Nanobody design against a Curtobacterium immunity protein

The target is an immunity protein from a contact-dependent growth inhibition system in Curtobacterium, and the sequence used here may be a single domain of it. The site spans helices and neighboring loops, mixing small and hydrophobic residues with acidic ones.

Target sequence: MESSPPYPAFDSLMGGAFNQDWRDEWTSVDEVLSEAPADHPATRSALLSELLRIRETCSEADVVDLLESMGSGFRPEIDAHLNALGWVDRLVDRINALDATHE

Starting binder, a 121-residue nanobody: EVQLLESGGGLVQPGGSLRLSCAASGFWLKFFFMSWVRQAPGKGPEWVSGINRKKGTTYYADSVKGRFTISRDNSKNTLYLQMNSLRAEDTAVYYCAKSRQDGPGVPIDYRGQGTLVTVSS

Predicted starting complex, target first:
């Protein structure tokens, strides 16, 4: 049994939903994002905290390495036209938008 | 911190029912293939049931088919196993497990500490 990754909520999105075969299940990045992080506010809050820490402490190369360690099939420059830190920023914006609509 | 916390085990007579729960924290369980695995005393682990991440297709070992029902509640981040028509051979510690690939037989990424089910007269 493997240890927990350092960013478990981020890992569940990038290594779970966006796993190596994610295009077999979802037709687009936007479709995945419509499902996550909508459910379970506690996990959404954990994801936000993780993303803010990543933004403050990780280089572009560090985030690329994180995605690889998670076994992600998501490639920020190809799939979202962003560098890896830009993808982190987009996820922060997505969570903030969700929090504004779920008052 | 990733946790899977199983509950609902106990002592039950043959023919009885139990409902197991597995509360996930630190990640969304809906994004993984989720399984119940059991281990009877002195035996190796046995996969019992699983549910796919997006479609929610359910899978069952032949030994439990028709008696057990796996389900999940994504708003509570919780996996369930409804166990009916319990038999002595169902006695085991039941573990909740997550996997990164869909389908029975895939490697387990993480499992909980388990909950004991004892089926005895």
């Amino acid at each position: 049994m493997e240890s927990s990754p350092p960013y478990p909520a981020f890992d569940s999105l990038m290594g779970g939903a966006f796993n190596q075969d994610w295009r077999d299940e979802w037709t687009s990045v936007d479709e995945v994002l419509s499902e996550a992080p909508a459910d379970h506010p506690a996990t959404r809050s954990a994801l936000l905290s993780e993303l803010l820490r990543i933004r403050e402490t990780c280089s572009e190369a560090d985030v690329v390495d994180l995605l690889e360690s998670m076994g992600s099939g998501f490639r920020p420059e190809i799939d979202a036209h962003l560098n890896a830190l830009g993808w982190v920023d987009r996820l922060v914006d997505r969570i903030n938008a969700l929090d504004a609509t779920h008052e | 911190e990733v946790q899977l916390l199983e509950s609902g085990g106990g002592l039950v007579q043959p023919g009885g029912s139990l409902r197991l729960s597995c509360a996930a924290s630190g990640f969304w369980l809906k994004f993984f293939f989720m399984s119940w695995v059991r281990q009877a005393p002195g035996k190796g682990p046995e996969w019992v049931s699983g549910i796919n991440r997006k479609k929610g297709t359910t899978y069952y070992a032949d030994s439990v088919k028709g008696r057990f029902t796996i389900s999940r509640d994504n708003s509570k981040n919780t996996l369930y196993l409804q166990m009916n028509s319990l038999r002595a051979e169902d006695t085991a510690v039941y573990y909740c497990a997550k996997s990164r690939q869909d389908g029975p037989g895939v490697p387990i990424d993480y499992r909980g500490q388990g909950t004991l089910v004892t089926v005895s007269s």

All structures and binding outcomes here are computed, not measured. Numbering runs sequentially along each chain rather than following an antibody scheme. Each trial makes one substitution in the reference, the best design so far, which at first is the starting binder.

Trial 1. What does W28M do in the binder's CDR1 loop?

Result: It is predicted to weaken binding. W28 rests against target P37, T43, R44 and L47, and its backbone hydrogen-bonds to target S12. Methionine keeps only T43. Binder V2 and G26 also lose their contacts, and new ones from CDR2 to target E25 and E35 apparently do not compensate. A slender chain probably cannot cover the surface that the broad ring does.

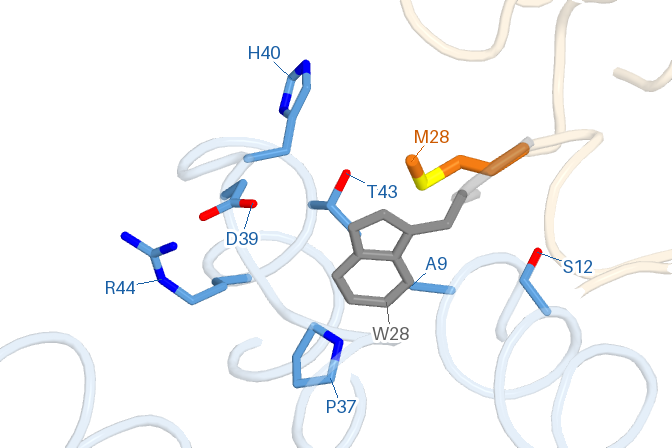
W28M is shown near target P37, T43 and R44, with the old side chain gray, the new one orange and target residues blue. Only one of the repeated predictions is pictured each time, with dashes for its possible hydrogen bonds; the text counts only contacts that most of the models share.

Trial 2. What follows when Y110D puts an acid in CDR3?

Result: Computed binding stays about level, so the reference stands. Tyrosine touches target M1, whereas aspartate has no lasting partner. Binder F27 gains contact with target S12, while binder V2 loses target S4. The contact at the very start of the target chain seems to be worth little.

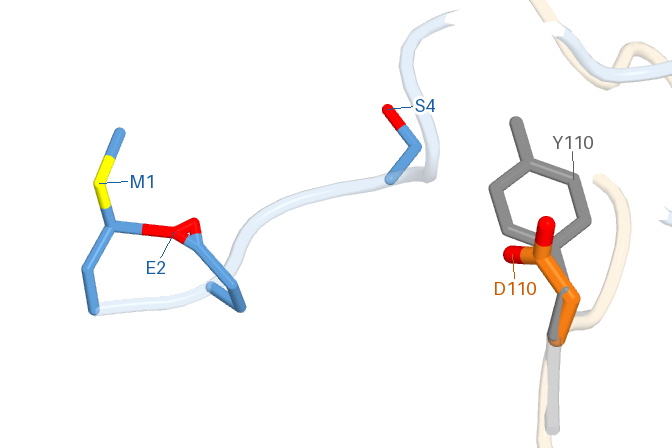
Y110D is shown with target M1, E2 and S4.

Trial 3. How does W28E, a charge in place of a ring, fare?

Result: It scores below the reference. Glutamate hydrogen-bonds to target T43 but gives up tryptophan's packing, and binder V2 and G26 again disengage. Despite polar contacts gained elsewhere, a hydrogen bond appears to be a poor exchange for a large nonpolar surface.

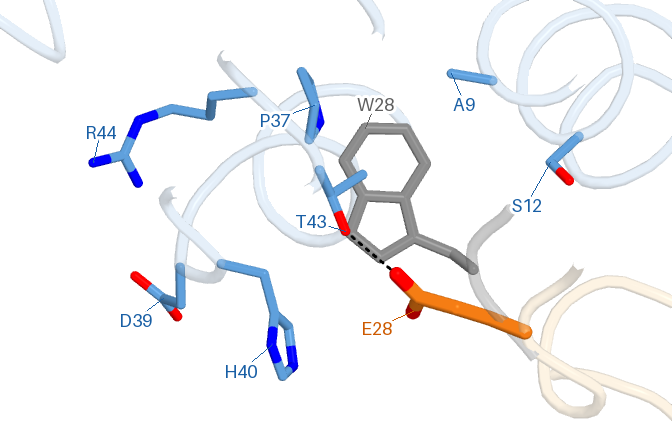
W28E appears beside target P37, T43 and R44.

Trial 4. What happens when R53S shortens a CDR2 side chain?

Result: Predicted affinity is essentially unchanged. Arginine hydrogen-bonds to the backbone of target G16 and A17 and leans on target W26, while serine holds nothing consistently. Binder F31, F32 and K54 lose contacts too, though binder W28 gains target D39. The contacts do not explain why these losses cost so little.

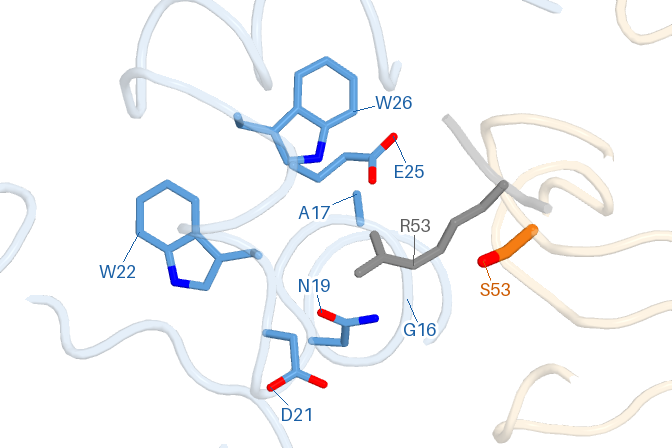
R53S is drawn with target G16, A17 and W26.

Trial 5. Does Y110F, which removes only a hydroxyl, make a difference?

Result: It scores about the same as the reference. The contact with target M1 lapses even with a ring present, and binder K54 adds a salt bridge to target E35. Position 110 again looks peripheral.

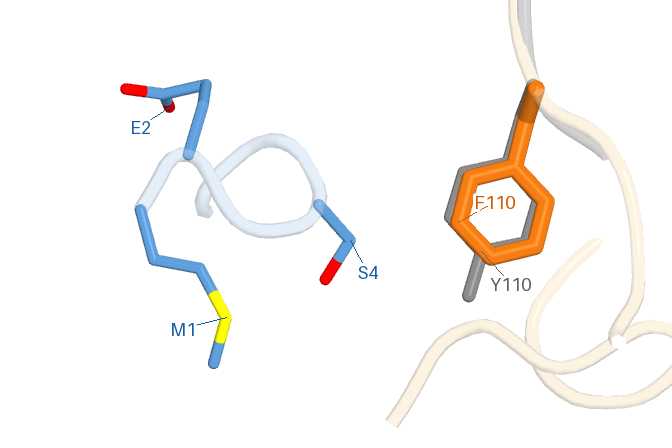
Y110F appears near target M1, E2 and S4.

Trial 6. What comes of R100K, one positive residue for another in CDR3?

Result: Computed binding hardly moves. Lysine preserves the salt bridge to target D11 and the backbone hydrogen bond to target N19, so it plausibly does the same job. Added contacts with target G15 and M70 bring no evident benefit.

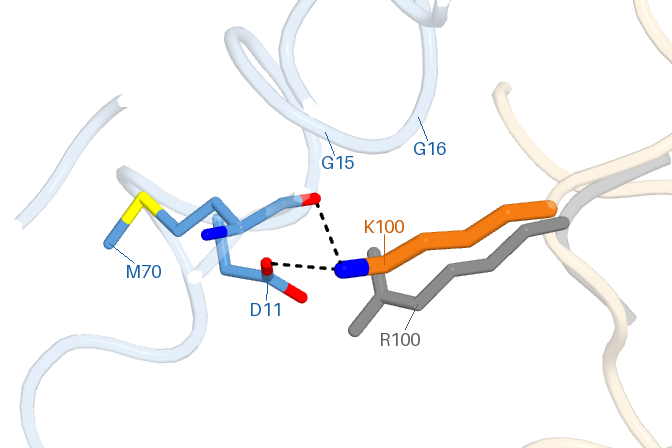
R100K is shown with target D11, G15 and M70.

Trial 7. What does the small polar side chain of W28S do in CDR1?

Result: Predicted affinity decreases. Serine hydrogen-bonds to target D39 but abandons the patch from target P37 to L47. As with methionine and glutamate, binder V2 loses target S4 and P8, and binder G26 loses its backbone bond to target A9. This repetition suggests that the ring also holds nearby parts of the binder in position.

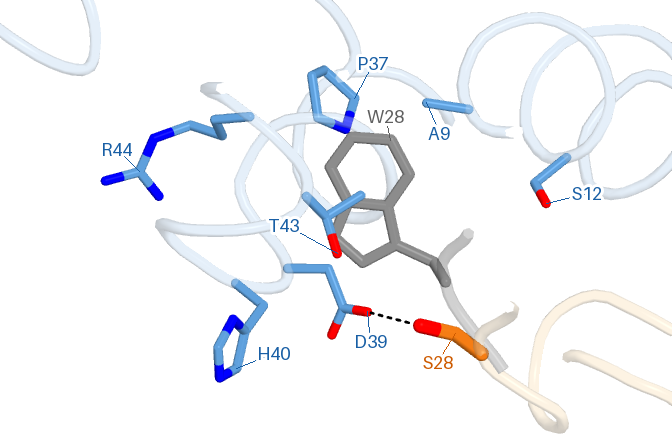
W28S is drawn among target P37, D39 and T43.

Trial 8. How does F32Y, adding a hydroxyl in CDR1, compare?

Result: It scores roughly level with the reference. Either ring lies against target S12 and G16, and the hydroxyl finds no hydrogen-bond partner on the target. Binder F27 and F31 pick up contact with target S12, to no clear effect.

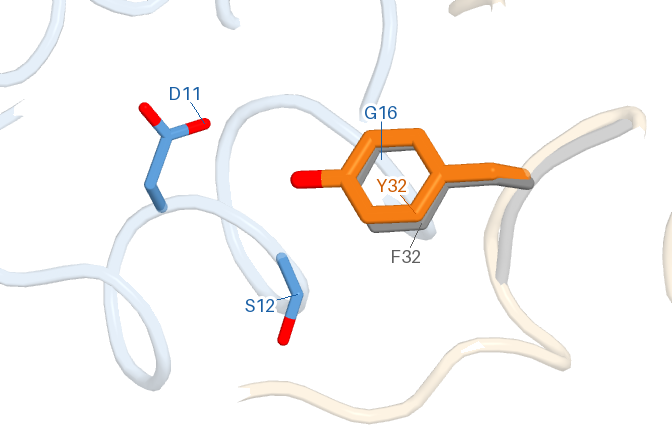
F32Y appears with target D11, S12 and G16.

Trial 9. What about F31I, a branched aliphatic residue one position earlier?

Result: Computed binding goes down sharply. F31 nestles among target G16, A17, W26 and A36. With isoleucine, the binder cannot be placed reliably, so there are no new contacts to interpret. Branching right beside the backbone may fit badly here.

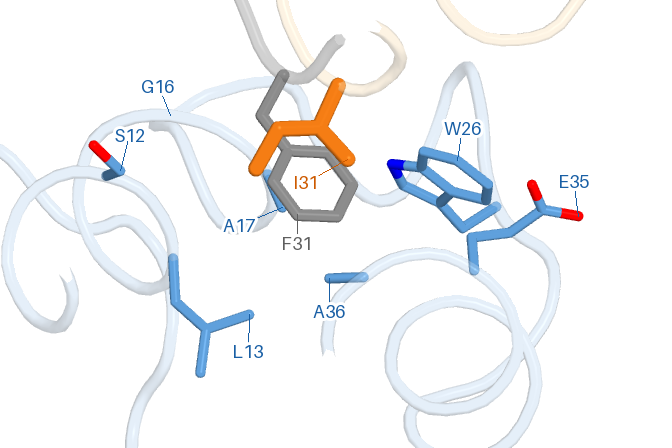
F31I is shown amid target G16, A17, W26 and A36.

Trial 10. And F31K, which brings a positive charge to that spot?

Result: It scores far below the reference. Again no trustworthy arrangement of the complex emerges. Phenylalanine's partners are largely nonpolar, and burying a charge among them would probably be costly.

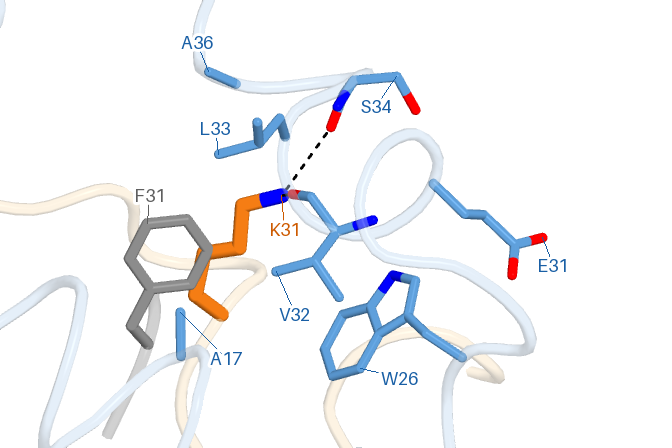
F31K is drawn near target A17, W26 and A36.

Trial 11. What does F31Y do by adding a hydroxyl to the ring?

Result: This substitution is predicted to weaken binding. Tyrosine retains phenylalanine's partners and even hydrogen-bonds to the backbone of target A36, so the contacts alone do not explain the decline. The hydroxyl may crowd the space, or cost more to strip of water than its bond repays.

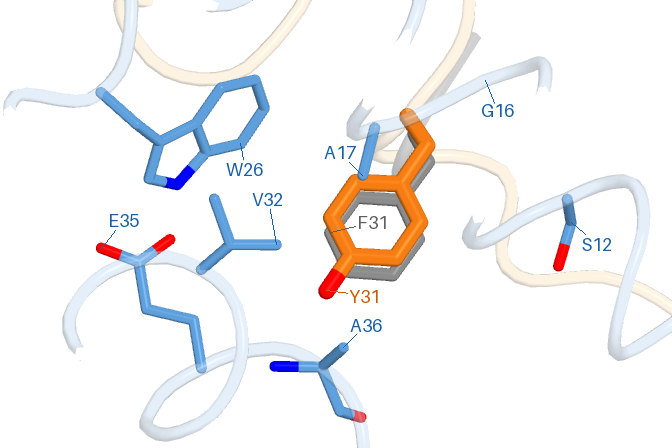
F31Y appears among target G16, A17, W26 and A36.

Trial 12. How does W28F, a smaller aromatic ring, perform?

Result: Predicted affinity holds about steady. Phenylalanine keeps the backbone bond to target S12 and the packing against target P37, T43 and L47, exchanging target R44 for A36. Set beside methionine, glutamate and serine, it suggests that an aromatic ring is what matters. W28 stays in the reference.

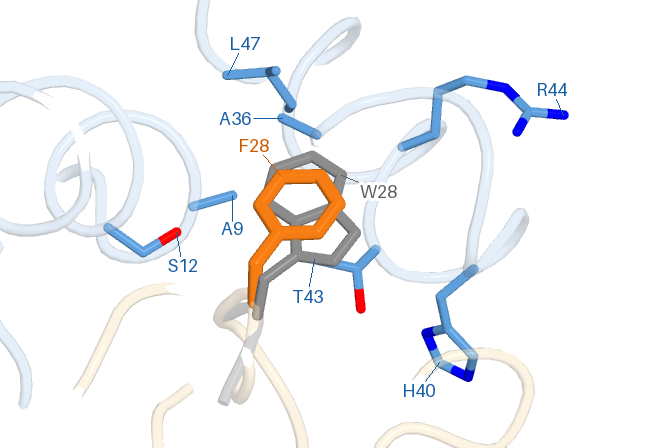
W28F is shown with target S12, A36, T43 and L47.

Trial 13. What happens when R53Y places a ring in CDR2?

Result: Computed binding is much the same. Tyrosine hydrogen-bonds to target N19, replacing arginine's contacts with target G16, A17 and W26. Binder K54 loses its salt bridge to target E31, while binder D102 escapes the like charge of target E25. These changes may offset each other, although serine also suggests that position 53 is simply tolerant.

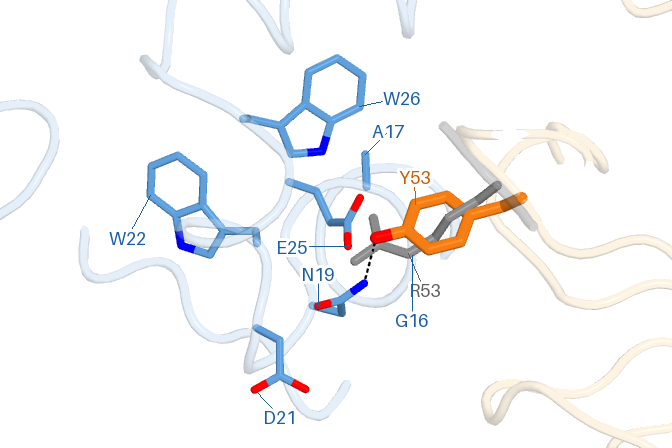
R53Y is drawn beside target G16, A17, N19 and W26.

Trial 14. What is the effect of F31P, a compact, rigid residue in CDR1?

Result: Computed binding goes down. Proline still touches target G16 and A17 but no longer reaches target W26 or A36. Binder W28 gains contact with target A9, and binder K30 a salt bridge to target E35. Even so, proline likely underfills the space, and it may also constrain the loop.

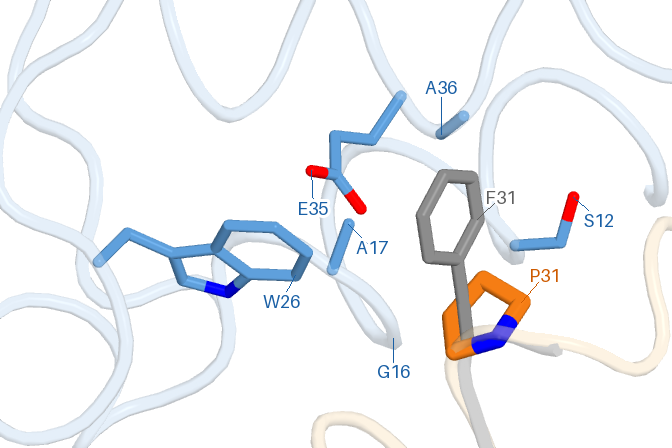
F31P appears with target G16, A17, W26 and A36.

Trial 15. Does K55Y, trading a charge for a ring in CDR2, change anything?

Result: The variant scores on a par with the reference. Both side chains only graze target E25, which probably leaves their chemistry little to act on.

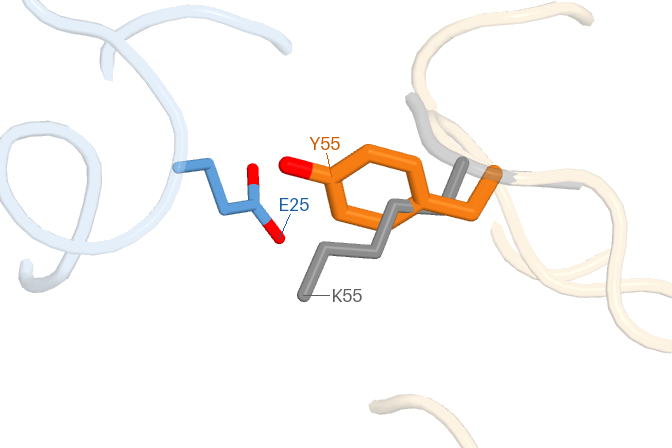
K55Y is shown next to target E25.

Trial 16. What follows from R100D, a charge reversal in CDR3?

Result: Predicted affinity barely changes. Aspartate loses arginine's links to target D11 and N19. Elsewhere, binder K30 gains target A36 and binder R53 gains target N19, while the binder's K54 salt bridge and D102 repulsion both disappear. The pairing with target D11 seems dispensable, perhaps because other contacts adjust.

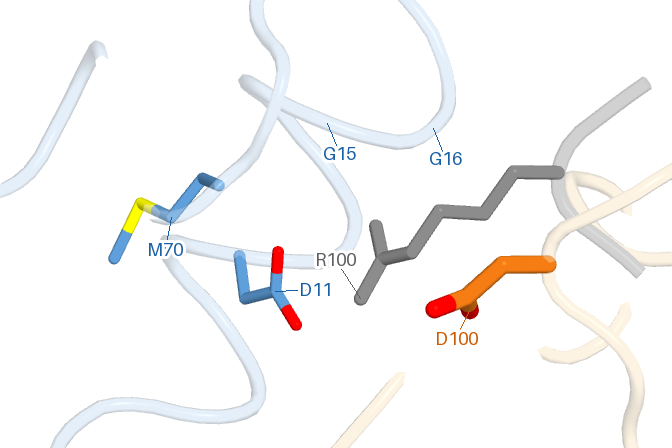
R100D is drawn with target D11, G15 and M70.

Trial 17. What does K54R, one positive residue for another in CDR2, do?

Result: It is predicted to strengthen binding and is carried forward in the new reference. Like lysine, arginine hydrogen-bonds to the backbone of target E25 and rests on target W26, though it no longer packs against E25. Where lysine forms a salt bridge with target E31, arginine pairs with both E31 and E35. Its broad guanidinium group plausibly suits these acids, which lie about a helical turn apart. Binder D102 also no longer sits close to target E25. Lysine reaches E35 in some earlier variants without improvement, so the geometry of the pairing may matter more than its presence.

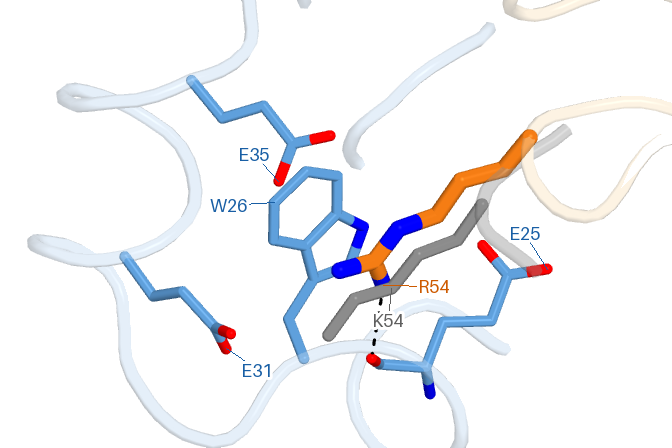
K54R appears among target E25, W26, E31 and E35.

Trial 18. With R54 in place, how does K30L, a nonpolar substitution in CDR1, fare?

Result: It scores below the reference, so K30 stays. In this reference, lysine hydrogen-bonds to the backbone of target E35 and A36, lies against A36 and forms a salt bridge with target D39. Leucine merely brushes E35, and binder W28 shifts a hydrogen bond from the backbone of target D39 to that of A36. The likely cause is the missing amino group, which can serve both backbone carbonyls and an acid.

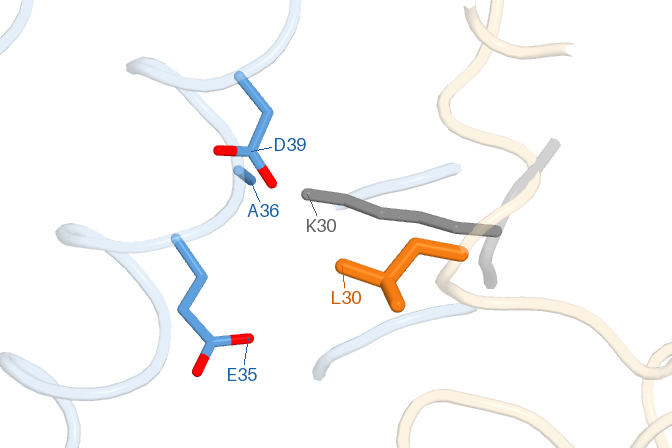
K30L is shown beside target E35, A36 and D39.

Trial 19. What happens with F31L, an aliphatic side chain in place of the CDR1 ring?

Result: Predicted affinity increases, and L31 joins R54 in the reference. Leucine keeps the contacts that phenylalanine now makes with target G16, A17 and A36, and adds target S12. Binder R53 gains contact with target E25, while binder W28 loses its backbone bond to S12. Leucine branches farther from the backbone than isoleucine, reaches farther than proline and lacks the polar groups of lysine and tyrosine, which may explain a closer fit against these small residues.

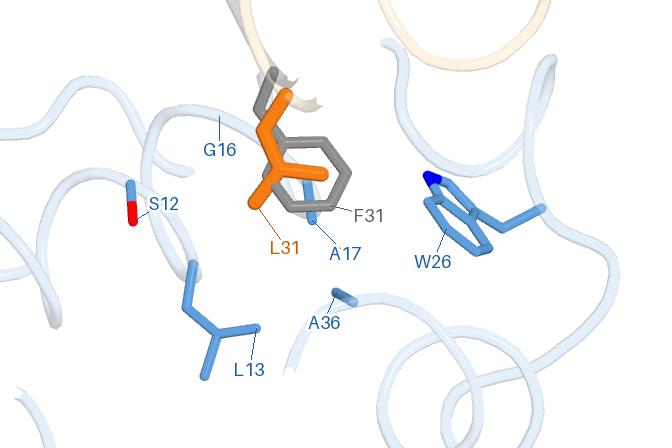
F31L is drawn among target S12, G16, A17 and A36.

The best design overall is F31L/K54R. It scores far above the starting binder, and its interface is predicted with confidence.

Final sequence: EVQLLESGGGLVQPGGSLRLSCAASGFWLKLFFMSWVRQAPGKGPEWVSGINRRKGTTYYADSVKGRFTISRDNSKNTLYLQMNSLRAEDTAVYYCAKSRQDGPGVPIDYRGQGTLVTVSS

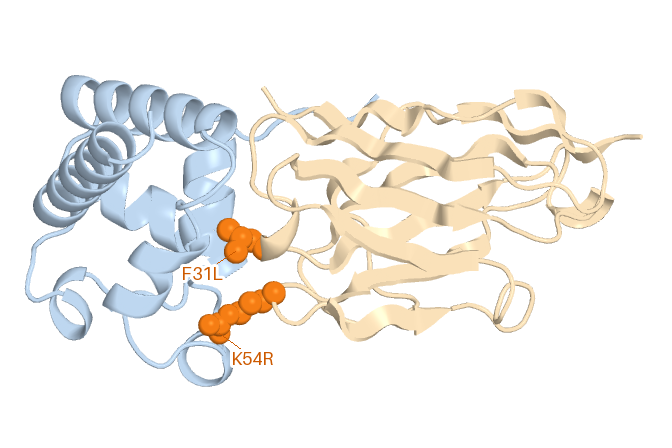
The whole final complex is shown with the target pale blue, the binder pale orange and the F31L/K54R side chains as orange spheres.

What, then, does this target want from a binder? The predictions favor an interface carried by binder positions 28, 30 and 31 in CDR1 and 54 in CDR2. Position 28 calls for an aromatic ring, tryptophan or phenylalanine, against target P37, T43 and L47. Position 30 favors lysine, facing target D39 and the nearby backbone. Position 31 is selective about shape as well as polarity: leucine does best against target S12, G16, A17 and A36, though it is tested only alongside R54, and phenylalanine comes next. Position 54 favors arginine, spanning target E31 and E35.

The predictions argue against methionine, glutamate or serine at binder position 28, leucine at 30, and tyrosine, proline and especially isoleucine or lysine at 31. Binder positions 32, 53, 55, 100 and 110 accept the substitutions tried with little change in computed binding.